# Antibody Fv designs against a bacterial FeoC domain protein

The binder covers a basic patch on the target, a bacterial transcriptional regulator HTH-type FeoC domain-containing protein. This surface runs from the end of a helix through a short loop into a strand, and takes in the neighbouring C-terminal tail.

Target sequence: MILTDIQVYLEKCGKISLAELALHFQMDANAMRPLLKRLIHKGRIRLMTGEKCTNCCNCASEMIEFYEWVGLSHS

Starting Fv: VH: QVQLVQSGAEVKKPGASVKVSCKAFGYTFTDFAIHWVRQAPGQGLEWVGWIDPDDGSTRYAQKFQGRVTMTRDTSISTAYMELSRLRSDDTAVYYCARPIEEEPLALGSWGQGTMVTVSS VL: DIQMTQSPSSVSASVGDRVTIACQASQYINILVNWYQQRPGKAPQLLIYKASTLQSGVPSRFSGSGSGTDFTLTINSLQPEDFATYYCQQGYNLSLTFGGGTKLEIK

Predicted complex (target, then binder):
């Protein structure tokens, strides 16, 4: 049930950060990771990590976990 | 250890159907997708399709749409690929494969292959 | 579908040589290319995923690089067991597509 709801939402979004997923589902981010891992194994989504500079004068790299839909989108 | 074991070689006439099986060992069958990839003699690799064994959802390459059916039996951890209206250019080795944990479209475990020969 | 153009189609080389195989995607695919080795009569085996990450158990003489559309597989100091056919594969979206293969032959 919750796994299907997450899958449907990710298909709609295409690409979304772990932080935004956690906010949307009102779940702890660490509690979401195992559910997202199951969707990765099923071939629905992939994990990507990216760097985000939050300060131009002294750039501190912030690794952002985000997930992308790998299936075909509905039209 | 993850292992995928396929059914034996098949010889078919044009117009017939073939059903290849792929039995999974060493992991929870419903947790990972199963892909099917074929290789004609002396040729490269061609993706046929994908099944989610948990809910039975499938995607097929456009070339095979309408001729291929992928199914599974979760009670025996086995995936199936059925190809109908066979023609001589369907002669190939058919592989099942499972993705690695880290990346959904990287195929880390492969079956030994099933030779399907279509001849008059 | 995303086309994967692989070159060369064959290479003759000696044990100890360094070989580079190229793969080009018909569109942007980020780093989402995978590389496989296939020995005669055997199933393919994954060597590298996400352009540069070695699969567990793959010798360090294999390396991959590239992003966007242009990717390479490099084999440093060829060993006898490395004579096989190599395939690139886009793992960007479904309808997986493979390069035409590169046959690495002993000279």
């Amino acid at each position: 049930m919750i796994l299907t709801d997450i899958q449907v939402y990710l298909e709609k979004c295409g690409k979304i950060s772990l932080a935004e997923l956690a906010l949307h589902f009102q779940m702890d981010a660490n509690a979401m990771r195992p559910l997202l891992k199951r969707l990765i194994h099923k071939g629905r989504i992939r994990l990507m990590t990216g760097e985000k500079c939050t300060n131009c004068c002294n750039c501190a790299s912030e690794m952002i976990e985000f997930y992308e839909w790998v299936g075909l989108s509905h039209s | 250890q993850v292992q995928l074991v396929q059914s034996g070689a098949e010889v078919k006439k044009p117009g017939a159907s073939v059903k290849v099986s792929c039995k999974a060992f060493g992991y929870t069958f419903t947790d990972f997708a199963i892909h099917w990839v074929r290789q004609a003699p002396g040729q490269g690799l061609e993706w046929v399709g994908w099944i989610d064994p948990d809910d039975g959802s499938t995607r097929y390459a456009q070339k095979f749409q309408g001729r291929v059916t992928m199914t599974r039996d979760t009670s025996i951890s086995t995936a199936y690929m059925e190809l109908s209206r066979l023609r001589s250019d369907d002669t190939a080795v058919y592989y099942c494969a499972r993705p690695i944990e880290e990346e959904p479209l990287a195929l880390g475990s492969w079956g030994q292959g099933t030779m399907v020969t279509v001849s008059s | 579908d995303i086309q994967m153009t692989q070159s060369p189609s064959s290479v003759s080389a000696s044990v100890g040589d360094r070989v580079t195989i190229a793969c080009q995607a018909s569109q942007y695919i980020n780093i989402l290319v995978n590389w496989y080795q296939q020995r005669p009569g055997k199933a393919p085996q994954l060597l590298i995923y996400k352009a540069s990450t070695l699969q567990s158990g793959v010798p360090s003489r294999f390396s991959g690089s590239g992003s966007g559309t242009d990717f390479t597989l490099t084999i440093n100091s060829l060993q006898p067991e490395d004579f096989a056919t190599y395939y690139c594969q886009q793992g960007y979206n479904l309808s997986l597509t493979f390069g035409g293969g590169t046959k690495l032959e002993i000279k």

Numbering is sequential along each chain, and binder residues are labelled heavy or light. All structures are computed, and every verdict on binding comes from a prediction about the interface rather than a measurement.

In the starting model, CDR-H1 meets target His41 and Lys42 at the helix end, while CDR-H2 aspartates pair with target Lys42 and Arg44. CDR-H3 and the light chain surround target Arg46 on the strand and reach Val70 and Gly71 in the tail. This design is the first lead.

## 1. Heavy A33W + heavy P104M

Heavy Ala33 in CDR-H1 shares a backbone hydrogen bond with target His41, and heavy Pro104 in CDR-H3 rests against target Gly43, Arg46 and Val70. The mutant ranks far lower than the starting design and is dropped. No reliable binding arrangement emerges. Crowding is plausible, but either larger side chain could be responsible.

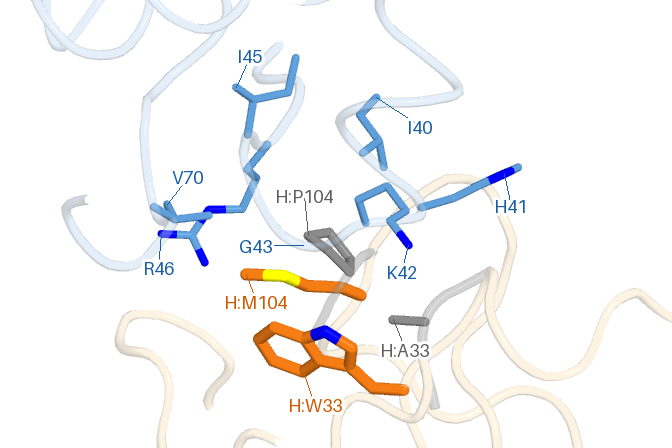
Heavy A33W + heavy P104M, with old side chains gray, new ones orange, and target residues including His41, Arg46 and Val70 blue. Dashes in these pictures mark polar contacts in a single prediction; the discussion ignores those that don't recur across predictions.

## 2. Heavy A33G + light L94Q

Heavy Ala33 bonds to the backbone of target His41, while light Leu94 in CDR-L3 lies against target Gly71. Predicted affinity increases, and this mutant becomes the current lead.

Both contacts survive, and light Gln94 adds a backbone hydrogen bond with target Val70. Heavy Trp50 gains a bond to the backbone of target Lys42, while light Lys50 loses its bond to that of Leu47. Removing the methyl group may let the helix end settle closer, though this mutant cannot separate the changes.

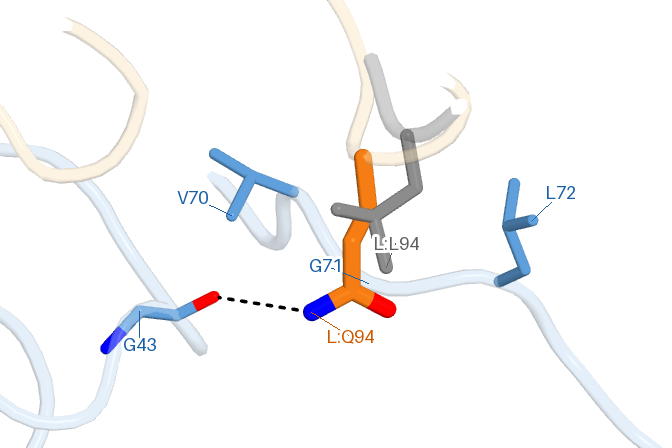
Light L94Q beside target Val70, Gly71 and Leu72.

## 3. Heavy D54I

Heavy Asp54 in CDR-H2 forms a salt bridge with target Lys42. The change is predicted to be severely damaging, so the aspartate stays. Isoleucine only grazes the lysine, and heavy Ser57 loses its hydrogen bond to target Arg44. The likely cost is placing a branched hydrocarbon where a positive charge had an acidic partner.

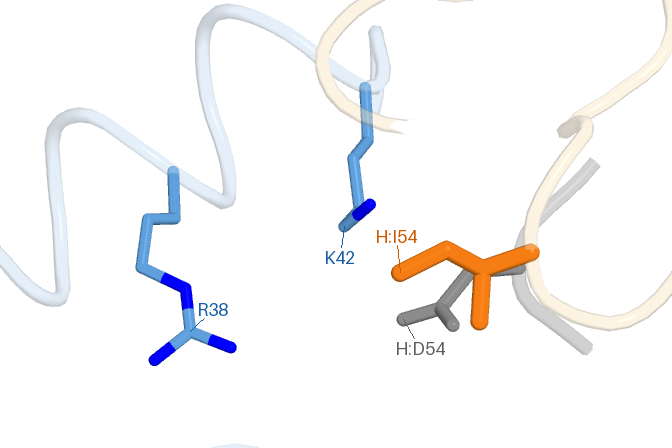
Heavy D54I with target Arg38 and Lys42.

## 4. Heavy S57D

Heavy Ser57, also in CDR-H2, hydrogen-bonds to target Arg44. This mutant ranks higher and takes over as the current lead.

Heavy Asp57 makes a salt bridge to that arginine, joining heavy Asp52 and Asp55. The extra negative charge probably suits the broad guanidinium group, and may offset the positive heavy Arg59 that now sits nearby. Light Gln94 also gains a hydrogen bond to the backbone of target Leu72, while heavy Thr30 loses its bond to target Lys42.

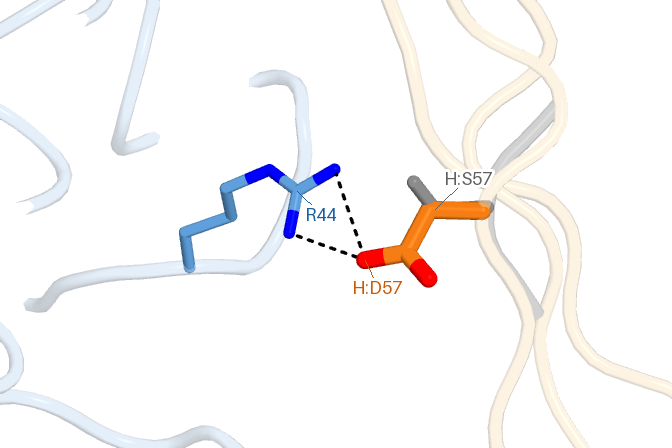
Heavy S57D next to target Arg44.

## 5. Heavy P104M + light N30W

Heavy Pro104 sits against target Gly43, Arg46 and Val70, whereas light Asn30 in CDR-L1 hardly reaches target Met48. Predicted affinity decreases sharply, and neither change is kept. The modelled complex is too uncertain to assign contacts. Sharing heavy P104M with mutant 1 casts suspicion on the methionine without isolating it.

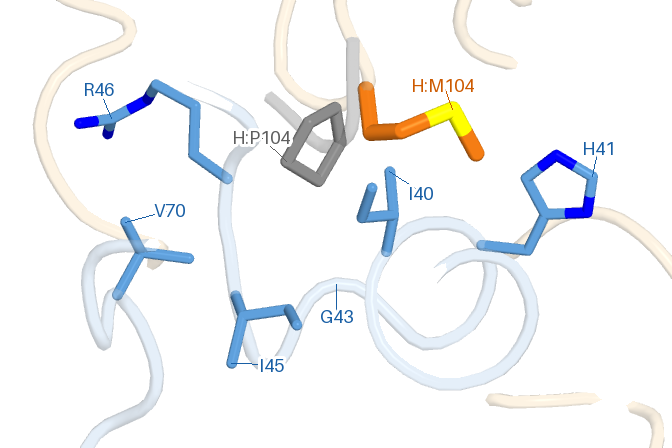
Heavy P104M among target Gly43, Arg46 and Val70.

## 6. Heavy D54Y

In the current lead, heavy Asp54 lies along target Lys42 and pairs with its charge. Predicted affinity is lower with tyrosine, and the lead stands. The ring still touches the lysine and heavy Thr30 regains its hydrogen bond, but the salt bridge is gone. Together with the isoleucine result, this suggests that packing cannot replace charge here.

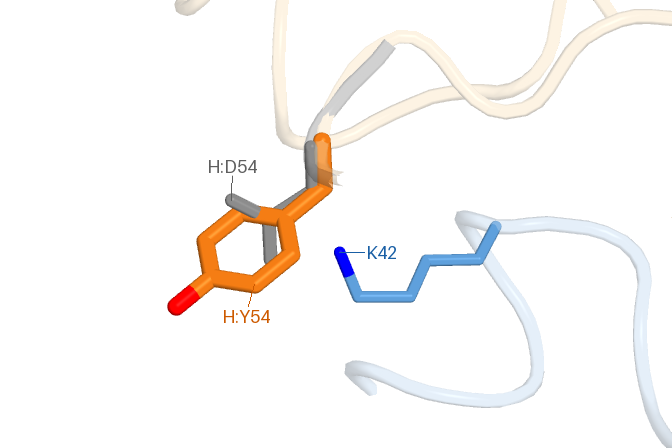
Heavy D54Y beside target Lys42.

## 7. Light Q94L

Light Gln94 touches target Gly71 and Leu72 and hydrogen-bonds to the backbones of Val70 and Leu72. Restoring the starting leucine ranks lower, so glutamine remains.

Leucine keeps the backbone bond with target Val70 but gives up the rest. Heavy Arg59 also leaves target Leu72, and heavy Pro104 leaves Val70. Glutamine therefore appears useful in its own right, probably because its amide can bond to the tail's exposed backbone.

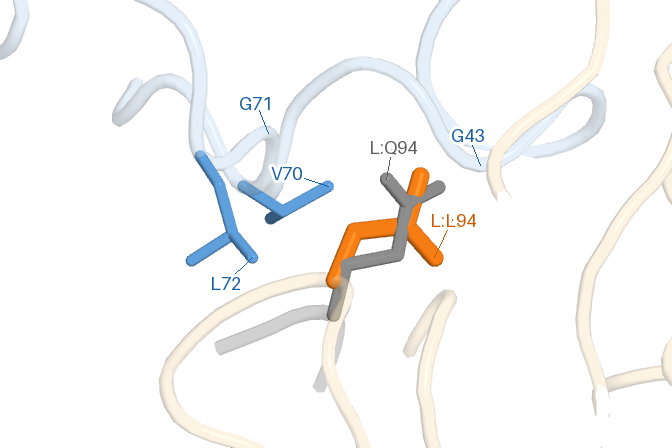
Light Q94L with target Val70, Gly71 and Leu72.

## 8. Heavy G33A

Heavy Gly33 shares a backbone hydrogen bond with target His41. Returning to alanine is predicted to be damaging, and glycine is retained. That bond persists, but target Lys42 loses its backbone bond to heavy Trp50 and its packing with heavy Asp54. Even a methyl group seems to hinder the fit around the helix end, so both changes from mutant 2 now have independent support.

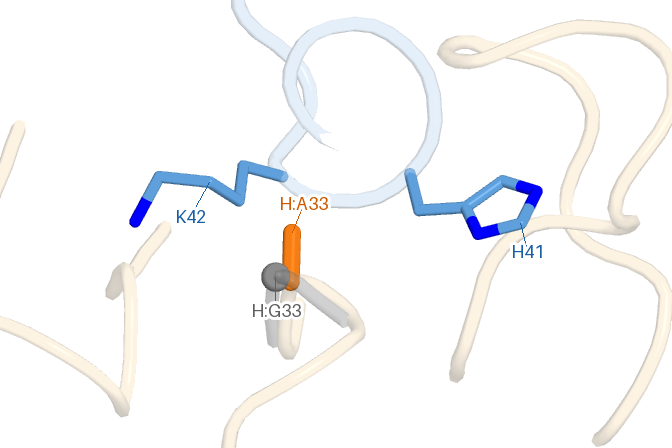
Heavy G33A near target His41 and Lys42.

## 9. Heavy G33Y + light N93G

Heavy Gly33 bonds to the main chain of target His41, and light Asn93 in CDR-L3 only brushes target Val70. The pair ranks far below the current lead and is discarded.

Heavy Tyr33 hydrogen-bonds to target Arg44 and the backbones of Lys42 and Leu72. Meanwhile, heavy Trp50 trades target Lys42 and Arg44 for Leu72 and Ser73, and heavy Asp52 stops packing against Lys42. The ring may gain its contacts by distorting the surrounding interface, although the light-chain glycine could also contribute.

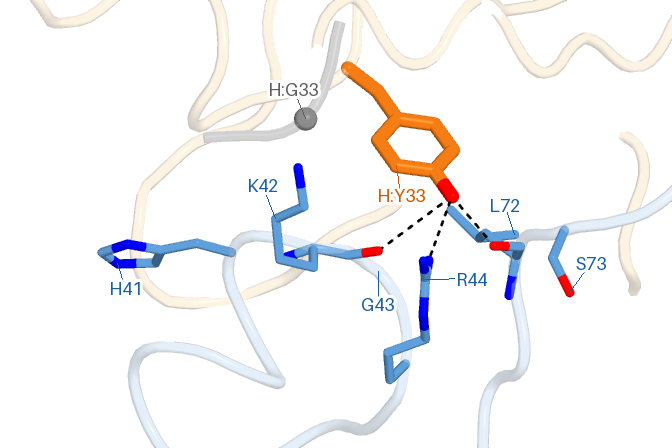
Heavy G33Y among target Lys42, Arg44, Leu72 and Ser73.

## 10. Heavy E101M + light L32N

Heavy Glu101 in CDR-H3 leans on target His41, and light Leu32 in CDR-L1 on target Arg46. The changes are predicted to be tolerated, with about the same rank, and the current lead stays.

Heavy Met101 hydrogen-bonds to the histidine through its backbone, and light Asn32 hydrogen-bonds to the arginine. Polar contacts may be compensating for lost packing, or the changes may have opposing effects that cancel.

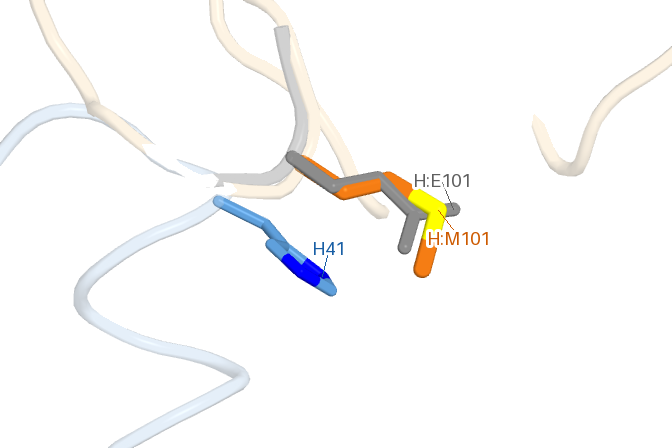
Heavy E101M beside target His41.

## 11. Heavy R59L + heavy E103Y

Heavy Arg59 in CDR-H2 touches target Leu72 and bonds to its backbone, while lying near the like charge of target Arg44. Heavy Glu103 in CDR-H3 forms a salt bridge with target Arg46. Predicted affinity is much lower, and both changes are rejected.

Heavy Leu59 contacts target Leu72 and His74, and heavy Tyr103 rests on Arg46, but the polar links are gone. Light Gly91 also loses its bond to target Arg46, and heavy Pro104 slips off Gly43 and Val70. These losses probably outweigh any relief of repulsion, though each change's share is unknown.

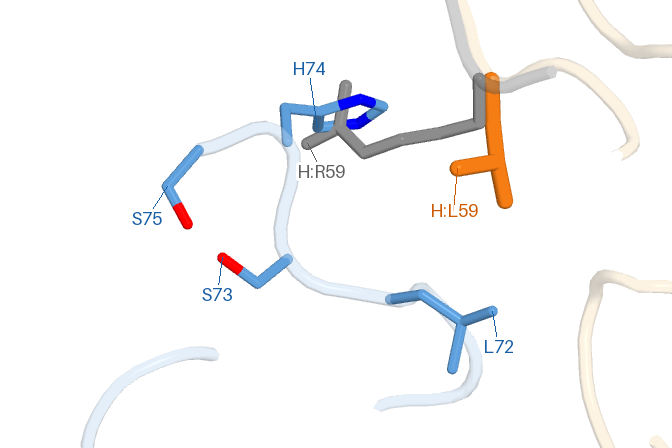
Heavy R59L with target Leu72, Ser73 and His74.

## 12. Heavy P104E

Heavy Pro104 nestles against target Gly43, Arg46 and Val70. With glutamate, predicted affinity decreases steeply, so proline stays. The model cannot place the binder with confidence, leaving no contacts to explain the result. Despite the nearby arginine, the site may need proline's compact shape or its restraint on the loop more than a negative charge.

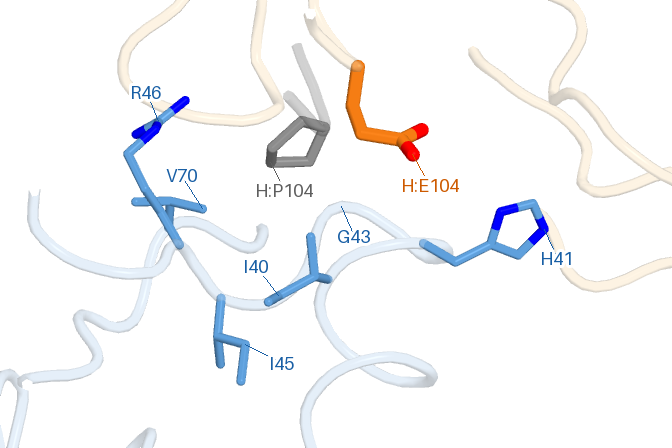
Heavy P104E near target Gly43, Arg46 and Val70.

## 13. Heavy P99N

Heavy Pro99, at the start of CDR-H3, makes only marginal contact with target His41. The change is predicted to be advantageous and enters the current lead.

Heavy Asn99 hydrogen-bonds to the backbone of target His41, and heavy Asp31 gains a backbone bond with target Lys42. In exchange, heavy Gly33 releases His41, while Lys42 loses its bond to heavy Trp50 and its packing with heavy Asp52. Asparagine offers a hydrogen-bond donor that proline lacks, which probably suits the free carbonyls at a helix end.

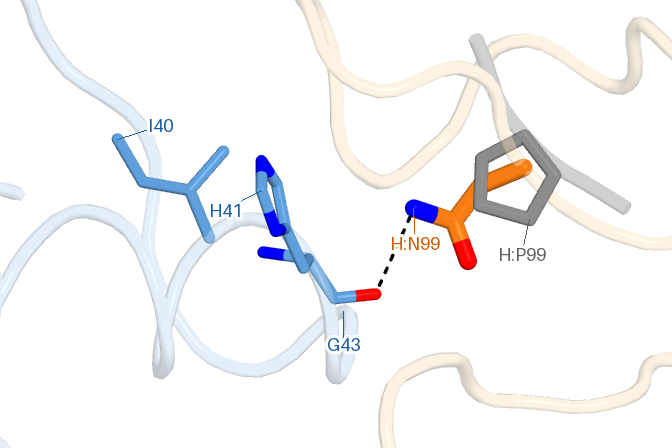
Heavy P99N with target Ile40, His41 and Gly43.

## 14. Light Y92Q

Light Tyr92 in CDR-L3 hydrogen-bonds to target Arg46 through its backbone. Predicted affinity is essentially unchanged, and the current lead keeps tyrosine. Glutamine makes the same bond, and heavy Glu103 adds packing against the arginine. A main-chain contact plausibly depends little on which of these side chains is present.

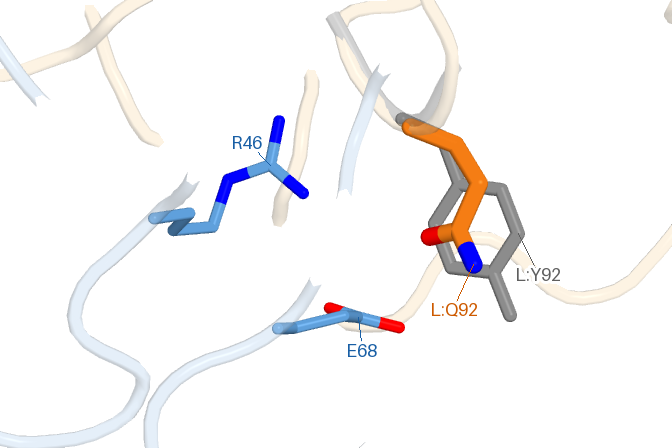
Light Y92Q near target Arg46 and Glu68.

## 15. Heavy D31E + light Q94N

Heavy Asp31 in CDR-H1 shares a backbone bond with target Lys42, and light Gln94 spans target Val70 to Leu72. This mutant ranks lower and is set aside.

Heavy Glu31 preserves its bond. Light Asn94 contacts target Val70 and Gly71 but misses Leu72, which also loses its packing with heavy Trp47 and its bond to heavy Arg59. The shorter amide may lack the necessary reach, although an effect of the heavy-chain change cannot be excluded.

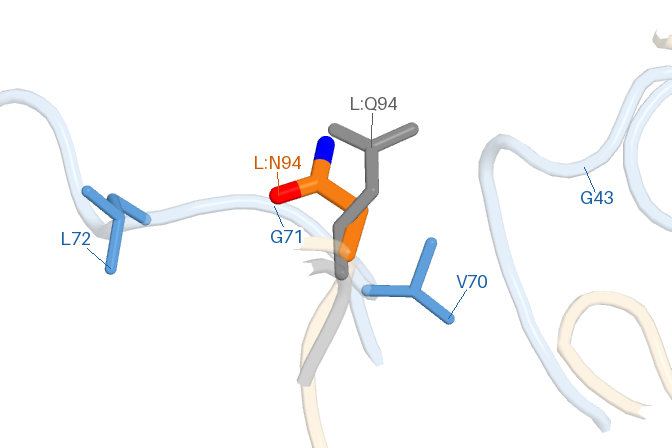
Light Q94N beside target Val70, Gly71 and Leu72.

## 16. Light Q94Y

Light Gln94 lies over target Gly71 and Leu72, bonding to the backbones of Val70 and Leu72. Predicted affinity decreases with tyrosine, leaving the lead unchanged. The ring covers target Val70 and Gly71, and the residue bonds to the backbone of Gly43, but it misses Leu72. Heavy Trp47 and Arg59 lose contact with target Leu72 and His74, respectively. As with leucine and asparagine, poorer engagement of the tail is the likely cost.

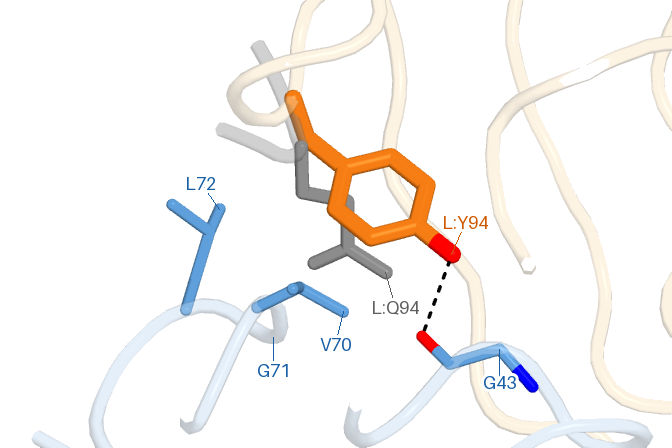
Light Q94Y with target Gly43, Val70, Gly71 and Leu72.

## 17. Heavy P104W

Heavy Pro104 still contacts target Gly43, Arg46 and Val70. The tryptophan mutant ranks far lower and is not kept. Its predicted placement is too unreliable to interpret. Since flexible, charged and aromatic replacements all accompany this result, proline's small, rigid ring seems to be what matters.

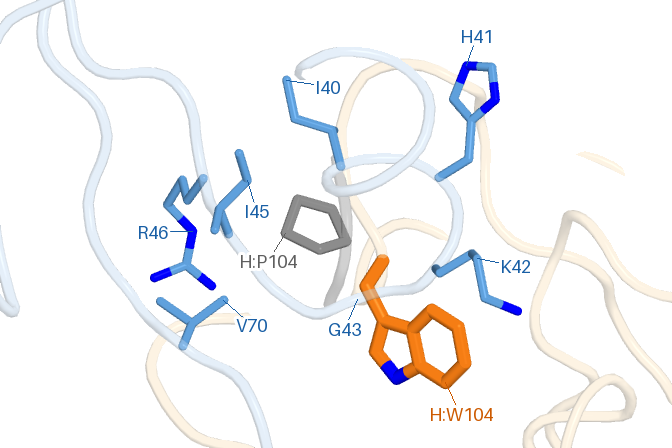
Heavy P104W among target Gly43, Arg46 and Val70.

## The resulting design

The best design is mutant 13, carrying heavy A33G + heavy S57D + heavy P99N + light L94Q. It ranks far higher than the starting Fv, and its interface is predicted with confidence.

Final Fv: VH: QVQLVQSGAEVKKPGASVKVSCKAFGYTFTDFGIHWVRQAPGQGLEWVGWIDPDDGDTRYAQKFQGRVTMTRDTSISTAYMELSRLRSDDTAVYYCARNIEEEPLALGSWGQGTMVTVSS VL: DIQMTQSPSSVSASVGDRVTIACQASQYINILVNWYQQRPGKAPQLLIYKASTLQSGVPSRFSGSGSGTDFTLTINSLQPEDFATYYCQQGYNQSLTFGGGTKLEIK

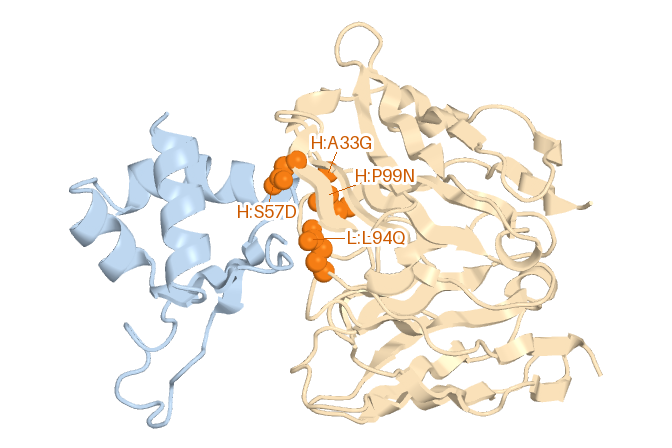
The whole final complex, with the target pale blue, the binder pale orange and side chains that differ from the start as orange spheres.

## What this target wants from a binder

The predictions favor acidic side chains facing the basic patch. Heavy Asp52 and Asp54 pair with target Lys42, heavy Asp52, Asp55 and Asp57 with target Arg44, and heavy Glu103 with target Arg46. Single changes support aspartate at heavy 54 and 57, while the case for the others rests mainly on modelled contacts.

Around the helix end and the adjoining loop, they favor a close fit: glycine at heavy 33, which finishes bonded to the backbone of target Lys42, asparagine at heavy 99 for the backbone of His41, and proline at heavy 104. Along the tail, they favor glutamine at light 94, apparently long and polar enough to engage target Leu72.

There is some latitude at light 92 and, as a pair, at heavy 101 and light 32. The predictions argue against adding bulk at heavy 33, removing the charge at heavy 54, replacing heavy Pro104, or choosing a residue at light 94 that lets go of target Leu72.